Nanobody substitutions against phosphoglucosamine mutase

The starting design is a nanobody (VHH) that sits across a helix and the neighbouring strands of its target, a sequence from an Actinomycetes phosphoglucosamine mutase. All structures and outcomes here are computed, and none has been confirmed by experiment.

Target sequence: MTVLPQELINVSVADKHAVAQAVSVKQAVADAEAELGERGRVLLRPSGTEQLVRVMVEATTLEAARGTAQRIADIVAKPLS

Starting design: EVQLVESGGGVVQPGGSLRLSCAASGFTGDFDRMSWVRQAPGKGPEWVSSIFDFFDLTLYADSVKGRFTISRDNSKNTLYLQMNSLRPEDTALYYCARDIEDDDGTSRHYSSQGTLVTVSS

A model of the two together, with the target as the first chain:
């Protein structure tokens, strides 16, 4: 198993479960998975105890991991209707 | 002991169907992401499909979209890949993977050894 560069961002949110169901968040994950293919991955999960969502991206370069993680985190941080 | 054990591979004619299974044992928590990956003879690994636990989201590579369906049975801790309308280019070693993120942000990636699918004309 090869260790890939990764970036983790914790995003404070008003309702962590609503974020997980948001169409915009699902689309951002779908776009990232398609871009990363087999050599990267997206993990997105609500914290068990806090109103935050953890965004982790692994990619072949740290730059790609950071960029993708930040893009998803920005979408997660936006209030959802 | 943590294990991913796949089954369901074999030889099938073009246009046929197979269902792959990937049973997980020894895992004590939910998964964040599970996936299927294949490797055709002489080629590198190719991502096929992913399923996410809390998103209710399934994704497919364009080459299999509309023909393959990923699913899971939580009561059996098992991942499935239903493969319909199989083509010779689907011939490959298929393996499953499970991704889990711990509370401290550490991610863990587990993969199976693979099961061979041969679609012969």
């Amino acid at each position: 198993m090869t260790v890939l560069p990764q970036e983790l961002i914790n995003v404070s949110v008003a309702d962590k479960h609503a974020v997980a169901q948001a169409v915009s968040v699902k689309q951002a994950v779908a776009d990232a998975e398609a871009e990363l293919g087999e050599r990267g991955r997206v993990l997105l999960r609500p914290s068990g105890t806090e109103q935050l969502v953890r965004v982790m991206v692994e990619a072949t370069t740290l730059e790609a991991a950071r960029g993708t993680a930040q893009r998803i985190a920005d979408i997660v941080a936006k209030p959802l209707s | 002991e943590v294990q991913l054990v796949e089954s369901g591979g074999g030889v099938v004619q073009p246009g046929g169907s197979l269902r792959l299974s990937c049973a997980a044992s020894g895992f004590t928590g939910d998964f964040d992401r599970m996936s299927w990956v294949r490797q055709a003879p002489g080629k590198g690994p190719e991502w096929v499909s992913s399923i996410f636990d809390f998103f209710d989201l399934t994704l497919y590579a364009d080459s299999v979209k509309g023909r393959f369906t990923i699913s899971r049975d939580n009561s059996k801790n098992t991942l499935y890949l239903q493969m319909n309308s199989l083509r010779p280019e689907d011939t490959a070693l298929y393996y499953c993977a499970r991704d889990i993120e711990d509370d401290d942000g550490t991610s863990r990636h587990y993969s199976s050894q693979g099961t061979l699918v041969t679609v012969s004309s």

Numbering is sequential along each chain, with no antibody scheme. Binder F52, F55, L57 and L59 cover the target helix around V29, A30 and E33, while binder F54 rests on target R45 and P46. Salt bridges join binder R33 to target E33, binder D32 to target R45, and binder D99 to target R41. Each design is made from, and compared with, the best so far, called the reference.

Q: Would the R33E variant be predicted to bind more weakly than the reference, or more strongly?

A: More weakly, most likely. Binder R33 pairs with target E33 and lies against target R41 and L43. Glutamate would set one negative charge against another, which may explain why the variant cannot be placed reliably on the target.

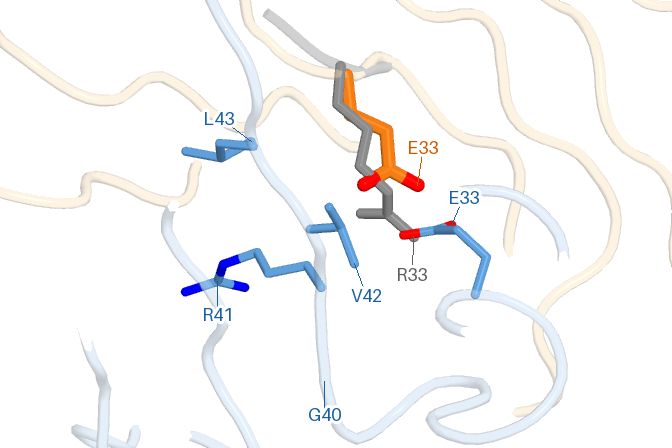
Binder R33E is laid onto the reference pose near target E33, R41 and L43, with the old side chain gray, the new one orange and target residues blue. In every panel, a dashed line is a polar contact in that particular model; the description keeps to bonds found in a majority of the models.

Q: Does R33I strengthen predicted binding?

A: No, it gets far weaker, and no dependable pose emerges. Isoleucine avoids charge repulsion, but it has neither the reach nor the positive charge to pair with target E33.

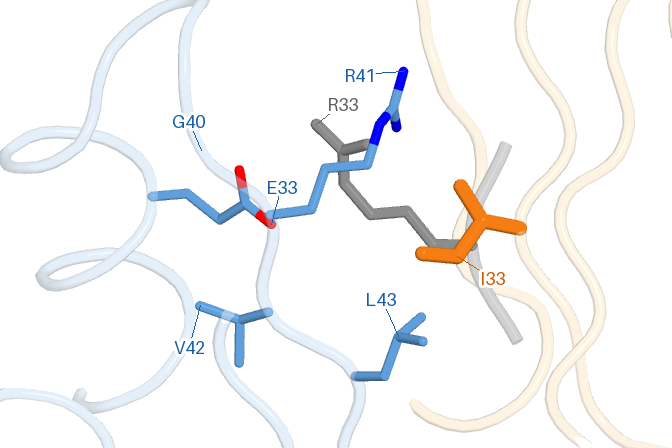
Binder R33I is shown with target E33, R41 and L43.

Q: True or false: R33Y/G105E strengthens modelled binding.

A: False; modelled binding gets far weaker, and the pose is uncertain. Tyrosine cannot replace the arginine's salt bridge, while glutamate adds bulk and charge where binder G105 only grazes target Q6, L8 and R54. Their effects cannot be separated.

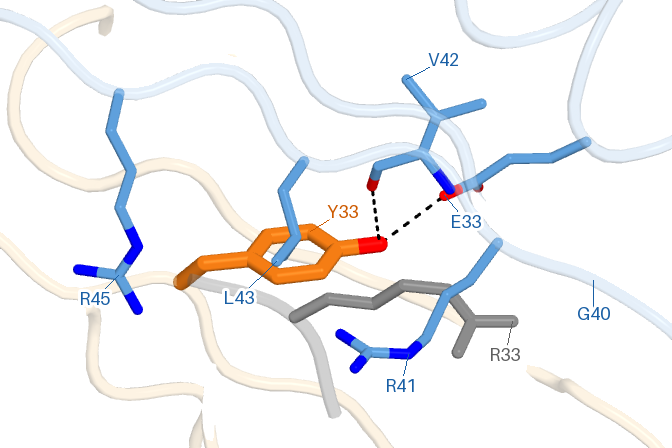
Binder R33Y is shown with target E33, R41, L43 and R45.

Q: Is D32F/F54L a gain, a loss or neutral for predicted binding?

A: A large loss, with no convincing placement on the target. Phenylalanine removes the charge that binder D32 offers target R45, and leucine replaces the ring resting on target R45 and P46. Either change could be responsible.

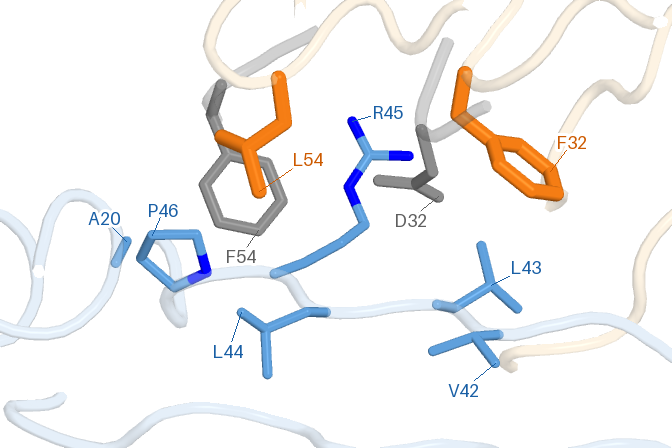
Binder D32F and F54L are shown with target A20, L43, R45 and P46.

Q: Is predicted binding preserved, improved or reduced following F55L?

A: Greatly improved, and this design becomes the reference. Like the phenylalanine, binder L55 touches target V29 and L44 and makes a backbone hydrogen bond to target K26. Elsewhere, binder W47 now reaches target G37, and binder F54 reaches target V53. The smaller hydrophobic side chain may fit better between helix and strand, letting other residues settle closer.

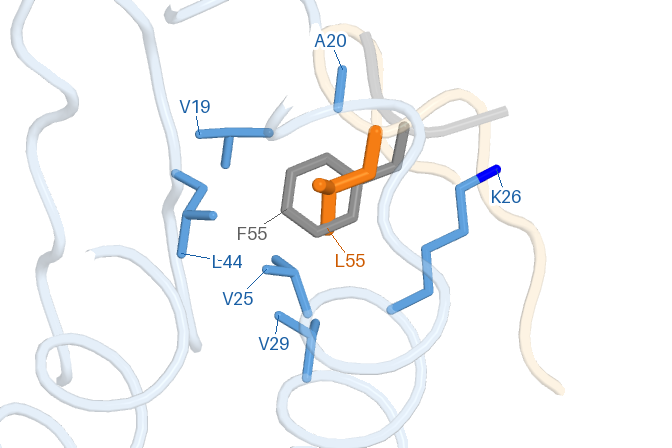
Binder F55L is shown with target V25, K26, V29 and L44.

Q: Would the L59F variant be expected to bind more weakly than the reference, or more strongly?

A: Far more weakly. Binder L59 lies on target A30 and E33, whereas the ring lies on K26, V29 and A30. Binder W47 and F52 pick up contacts, but binder R33 and F52 lose their packing against target E33. The extra bulk seems to disturb the fit along the helix.

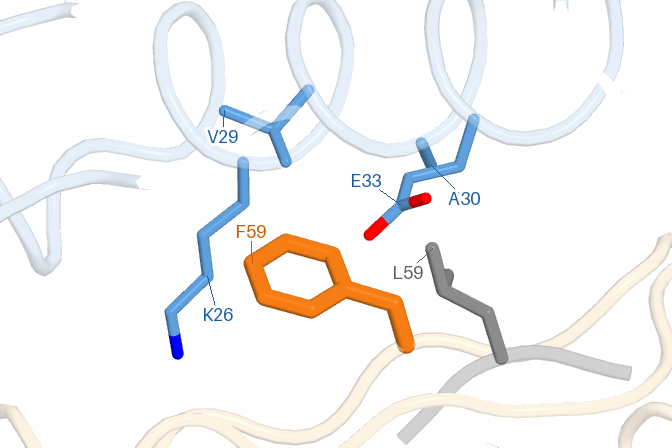
Binder L59F is shown with target K26, V29, A30 and E33.

Q: Does I100S strengthen binding in the prediction?

A: Yes, predicted binding strengthens, and S100 joins the reference. Both the isoleucine and the small, polar serine merely brush target L43, and binder D32 loses its salt bridge to target R45. The contacts do not explain this gain.

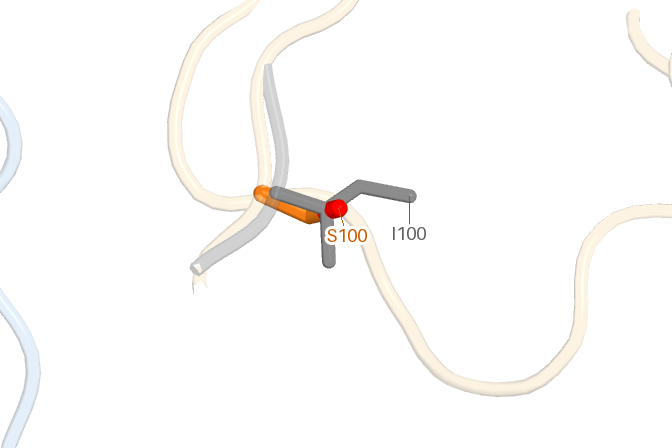
Binder I100S is shown with no target residue close enough to draw.

Q: True or false: R33T strengthens predicted binding.

A: False; it gets far weaker, with no reliable pose. Threonine removes a positive charge that sits near target R41, but also gives up the salt bridge to target E33. Arginine's pairing and long-chain packing apparently outweigh any repulsion.

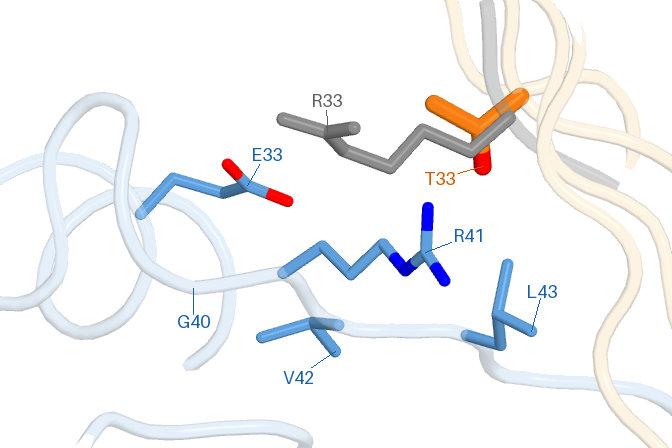
Binder R33T is shown with target E33, R41 and L43.

Q: Is L59G/S107P a gain, a loss or neutral for modelled binding?

A: A large loss. Binder L59 covers target V29, A30 and E33, whereas glycine keeps no lasting contact. Proline rests on target M56, which the serine only skims, and binder R33 slips off target R41. Uncovering the helix is a plausible cause, though proline's rigid backbone may contribute.

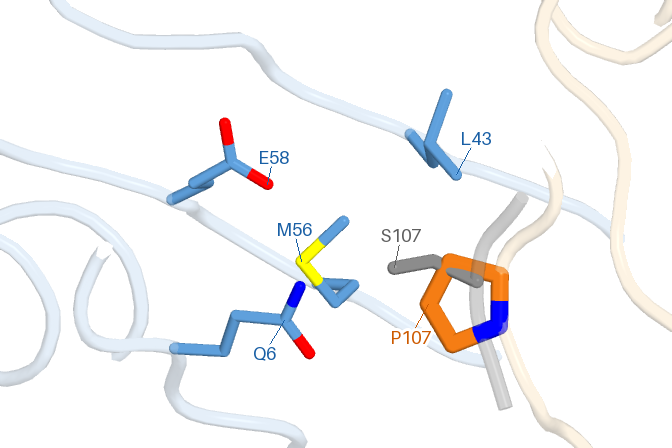
Binder S107P is shown with target Q6, L43, M56 and E58.

Q: Is computed binding preserved, improved or reduced following F52N?

A: Reduced. The binder's ring presses against target V29 and E33, while asparagine only grazes target V42 and L44. Binder S50 also loses its hydrogen bond to target E33. The salt bridge from binder D32 to target R45 returns, but apparently cannot offset the lost helix contacts.

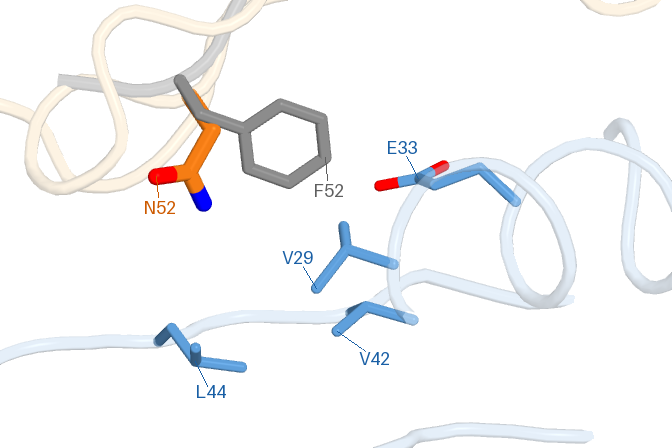
Binder F52N is shown with target V29, E33, V42 and L44.

Q: Would D32Y/E101D be predicted to bind more weakly than the reference, or more strongly?

A: Far more weakly. Tyrosine gives up binder D32's contact with target R45 and hardly reaches target L43. Shortening binder E101 trades a backbone hydrogen bond to target R45 and a salt bridge to target R54 for a salt bridge to R45. Both substitutions alter the hold on these strands, so neither can be blamed alone.

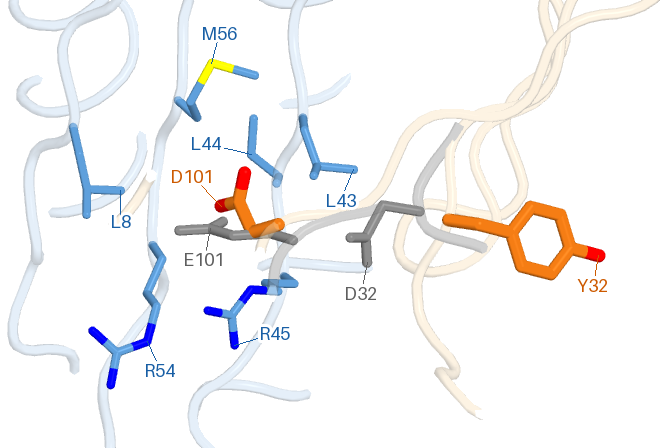
Binder D32Y and E101D are shown with target L43, R45, R54 and M56.

Q: Does L59V/D103E strengthen predicted binding?

A: Yes, it does, and both substitutions enter the reference. Valine keeps only the leucine's contact with target A30. Binder E103 retains the aspartate's salt bridge to target R45, adds a hydrogen bond to the backbone of target G48, and bonds through its own backbone to target R54. Binder D32 also regains its salt bridge. Glutamate's longer reach may help, but its share is not isolated.

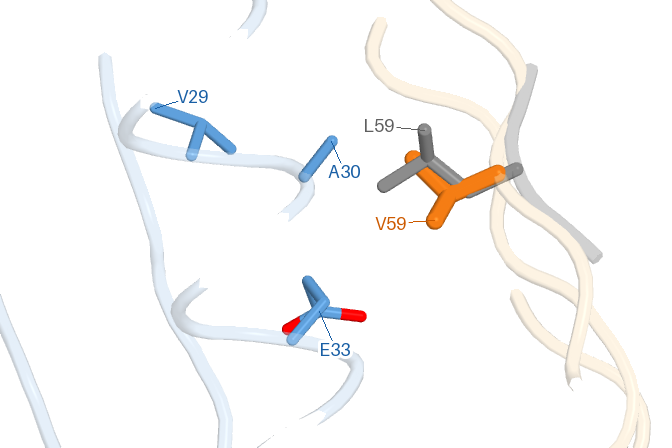
Binder L59V is shown with target V29, A30 and E33.

Q: True or false: S50N/E103G strengthens modelled binding.

A: False; it gets far weaker. Glycine keeps the backbone bond to target R54 but loses the links to target R45 and G48. Asparagine still hydrogen bonds to target E33, yet binder R33 and W47 no longer pack against that residue. The missing acid, crowding by asparagine, or both could matter.

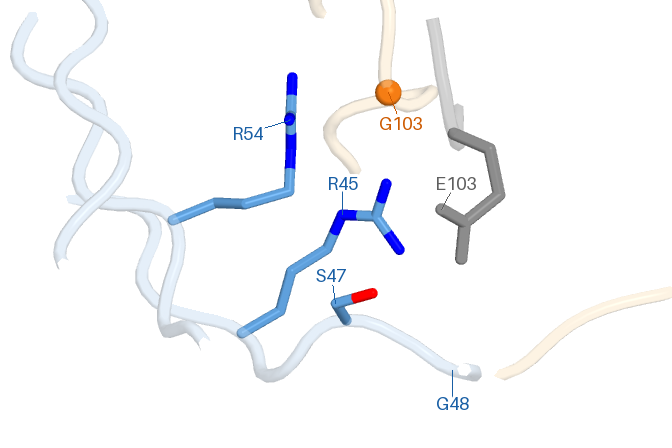
Binder E103G is shown with target R45, S47, G48 and R54.

Q: Is D99Y a gain, a loss or neutral for predicted binding?

A: A large loss. Tyrosine keeps the aspartate's packing against target R41 and L43, extends to target M56 and hydrogen bonds to target E58. However, the salt bridge to target R41 is gone, suggesting that a compact acid is worth more here than wider contact.

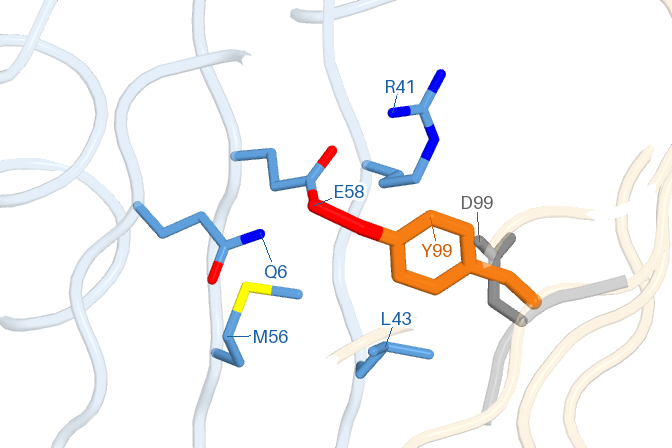
Binder D99Y is shown with target R41, L43, M56 and E58.

Q: Is predicted binding preserved, improved or reduced following F54D?

A: Greatly reduced. In the reference, binder F54 nestles among target V19, A20, L44, R45, P46 and V53. Aspartate finds no stable contact, and the binder shifts. A short, charged side chain probably suits this mostly hydrophobic pocket poorly, despite the nearby arginine.

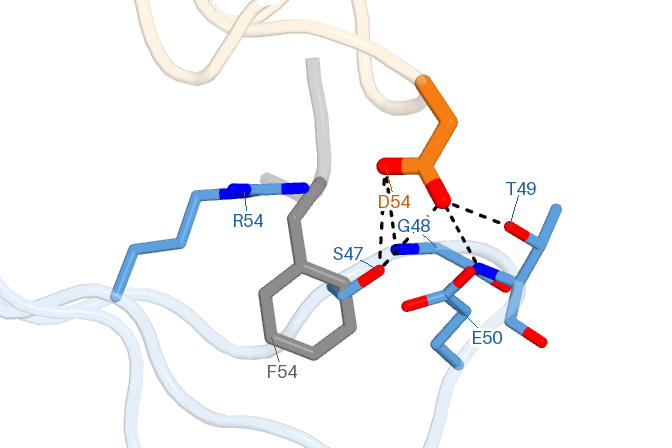
Binder F54D is shown with the old binder laid onto the new pose, near target S47, G48, T49, E50 and R54.

Q: Would the F54Y variant be expected to bind more weakly than the reference, or more strongly?

A: Probably neither; they are roughly equal, and the reference keeps F54. Tyrosine contacts the same pocket residues and adds a hydrogen bond to the backbone of target K16. The ring seems to do the work, with the new bond perhaps only replacing one to water.

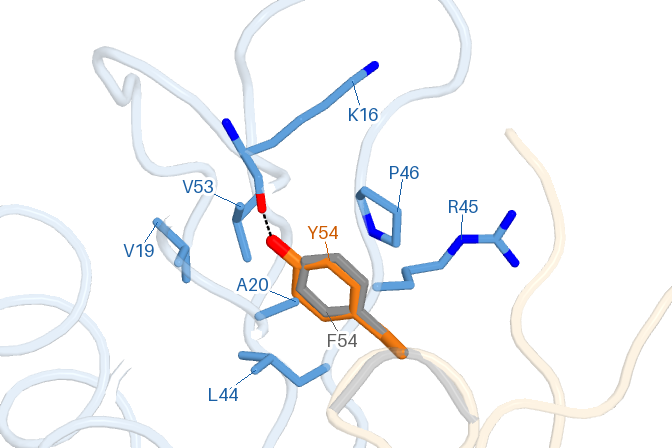
Binder F54Y is shown with target K16, V19, A20, P46 and V53.

Q: Does L55W strengthen computed binding?

A: No, it gets far weaker. Binder L55 sits among target A20, V25, V29 and L44, with a backbone bond to target K26. Tryptophan instead bonds to the backbone of target K16 and takes the pocket that binder F54 fills in the reference, while F54 now meets target H17. As with phenylalanine, the ring may be too large for leucine's site.

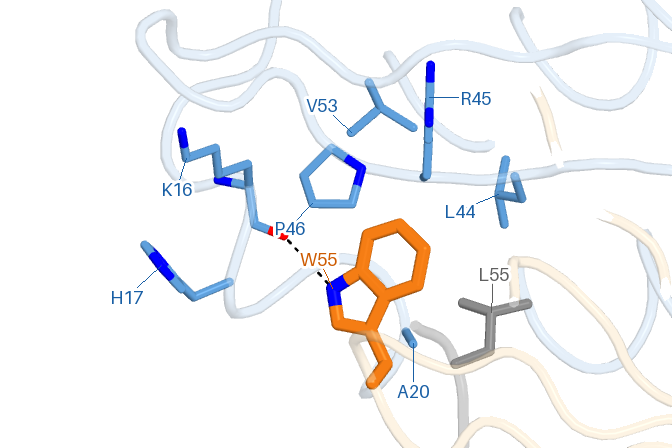
Binder L55W is shown with target K16, H17, L44, P46 and V53.

The best design overall carries F55L/L59V/I100S/D103E. It ranks far above the start, and its interface is predicted with confidence.

Final design: EVQLVESGGGVVQPGGSLRLSCAASGFTGDFDRMSWVRQAPGKGPEWVSSIFDFLDLTVYADSVKGRFTISRDNSKNTLYLQMNSLRPEDTALYYCARDSEDEDGTSRHYSSQGTLVTVSS

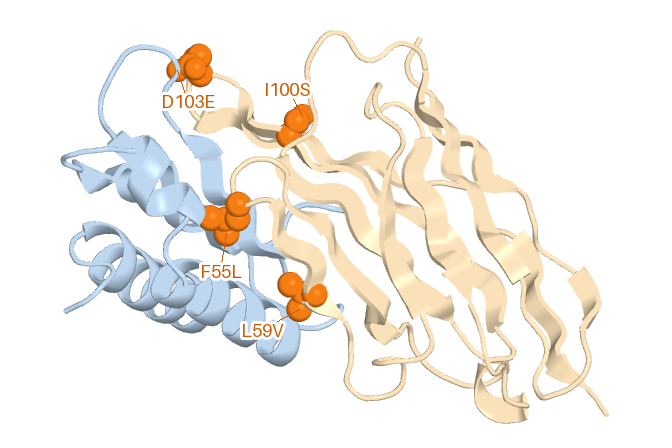
The whole final complex is shown with the target pale blue, the binder pale orange and the side chains that differ from the start as orange spheres.

The predictions favor a binder with closely fitted hydrophobic side chains: an aromatic ring at position 54 for the pocket around target V19, P46 and V53, leucine at 55 between target V29 and L44, and phenylalanine at 52 against the helix. Binder position 59 does best with a modest aliphatic residue over target A30, and serine is preferred to isoleucine at 100 for reasons the contacts leave open.

Around this core, they favor complementary charges, most clearly binder R33 for target E33 and binder D99 for target R41. Acids at binder positions 32, 101 and 103 appear to suit target R45, though that evidence comes only from paired substitutions. The changes to avoid are replacing binder R33 or D99, putting bulky rings at 55 or 59, and exchanging the rings at 52 or 54 for small polar or charged side chains.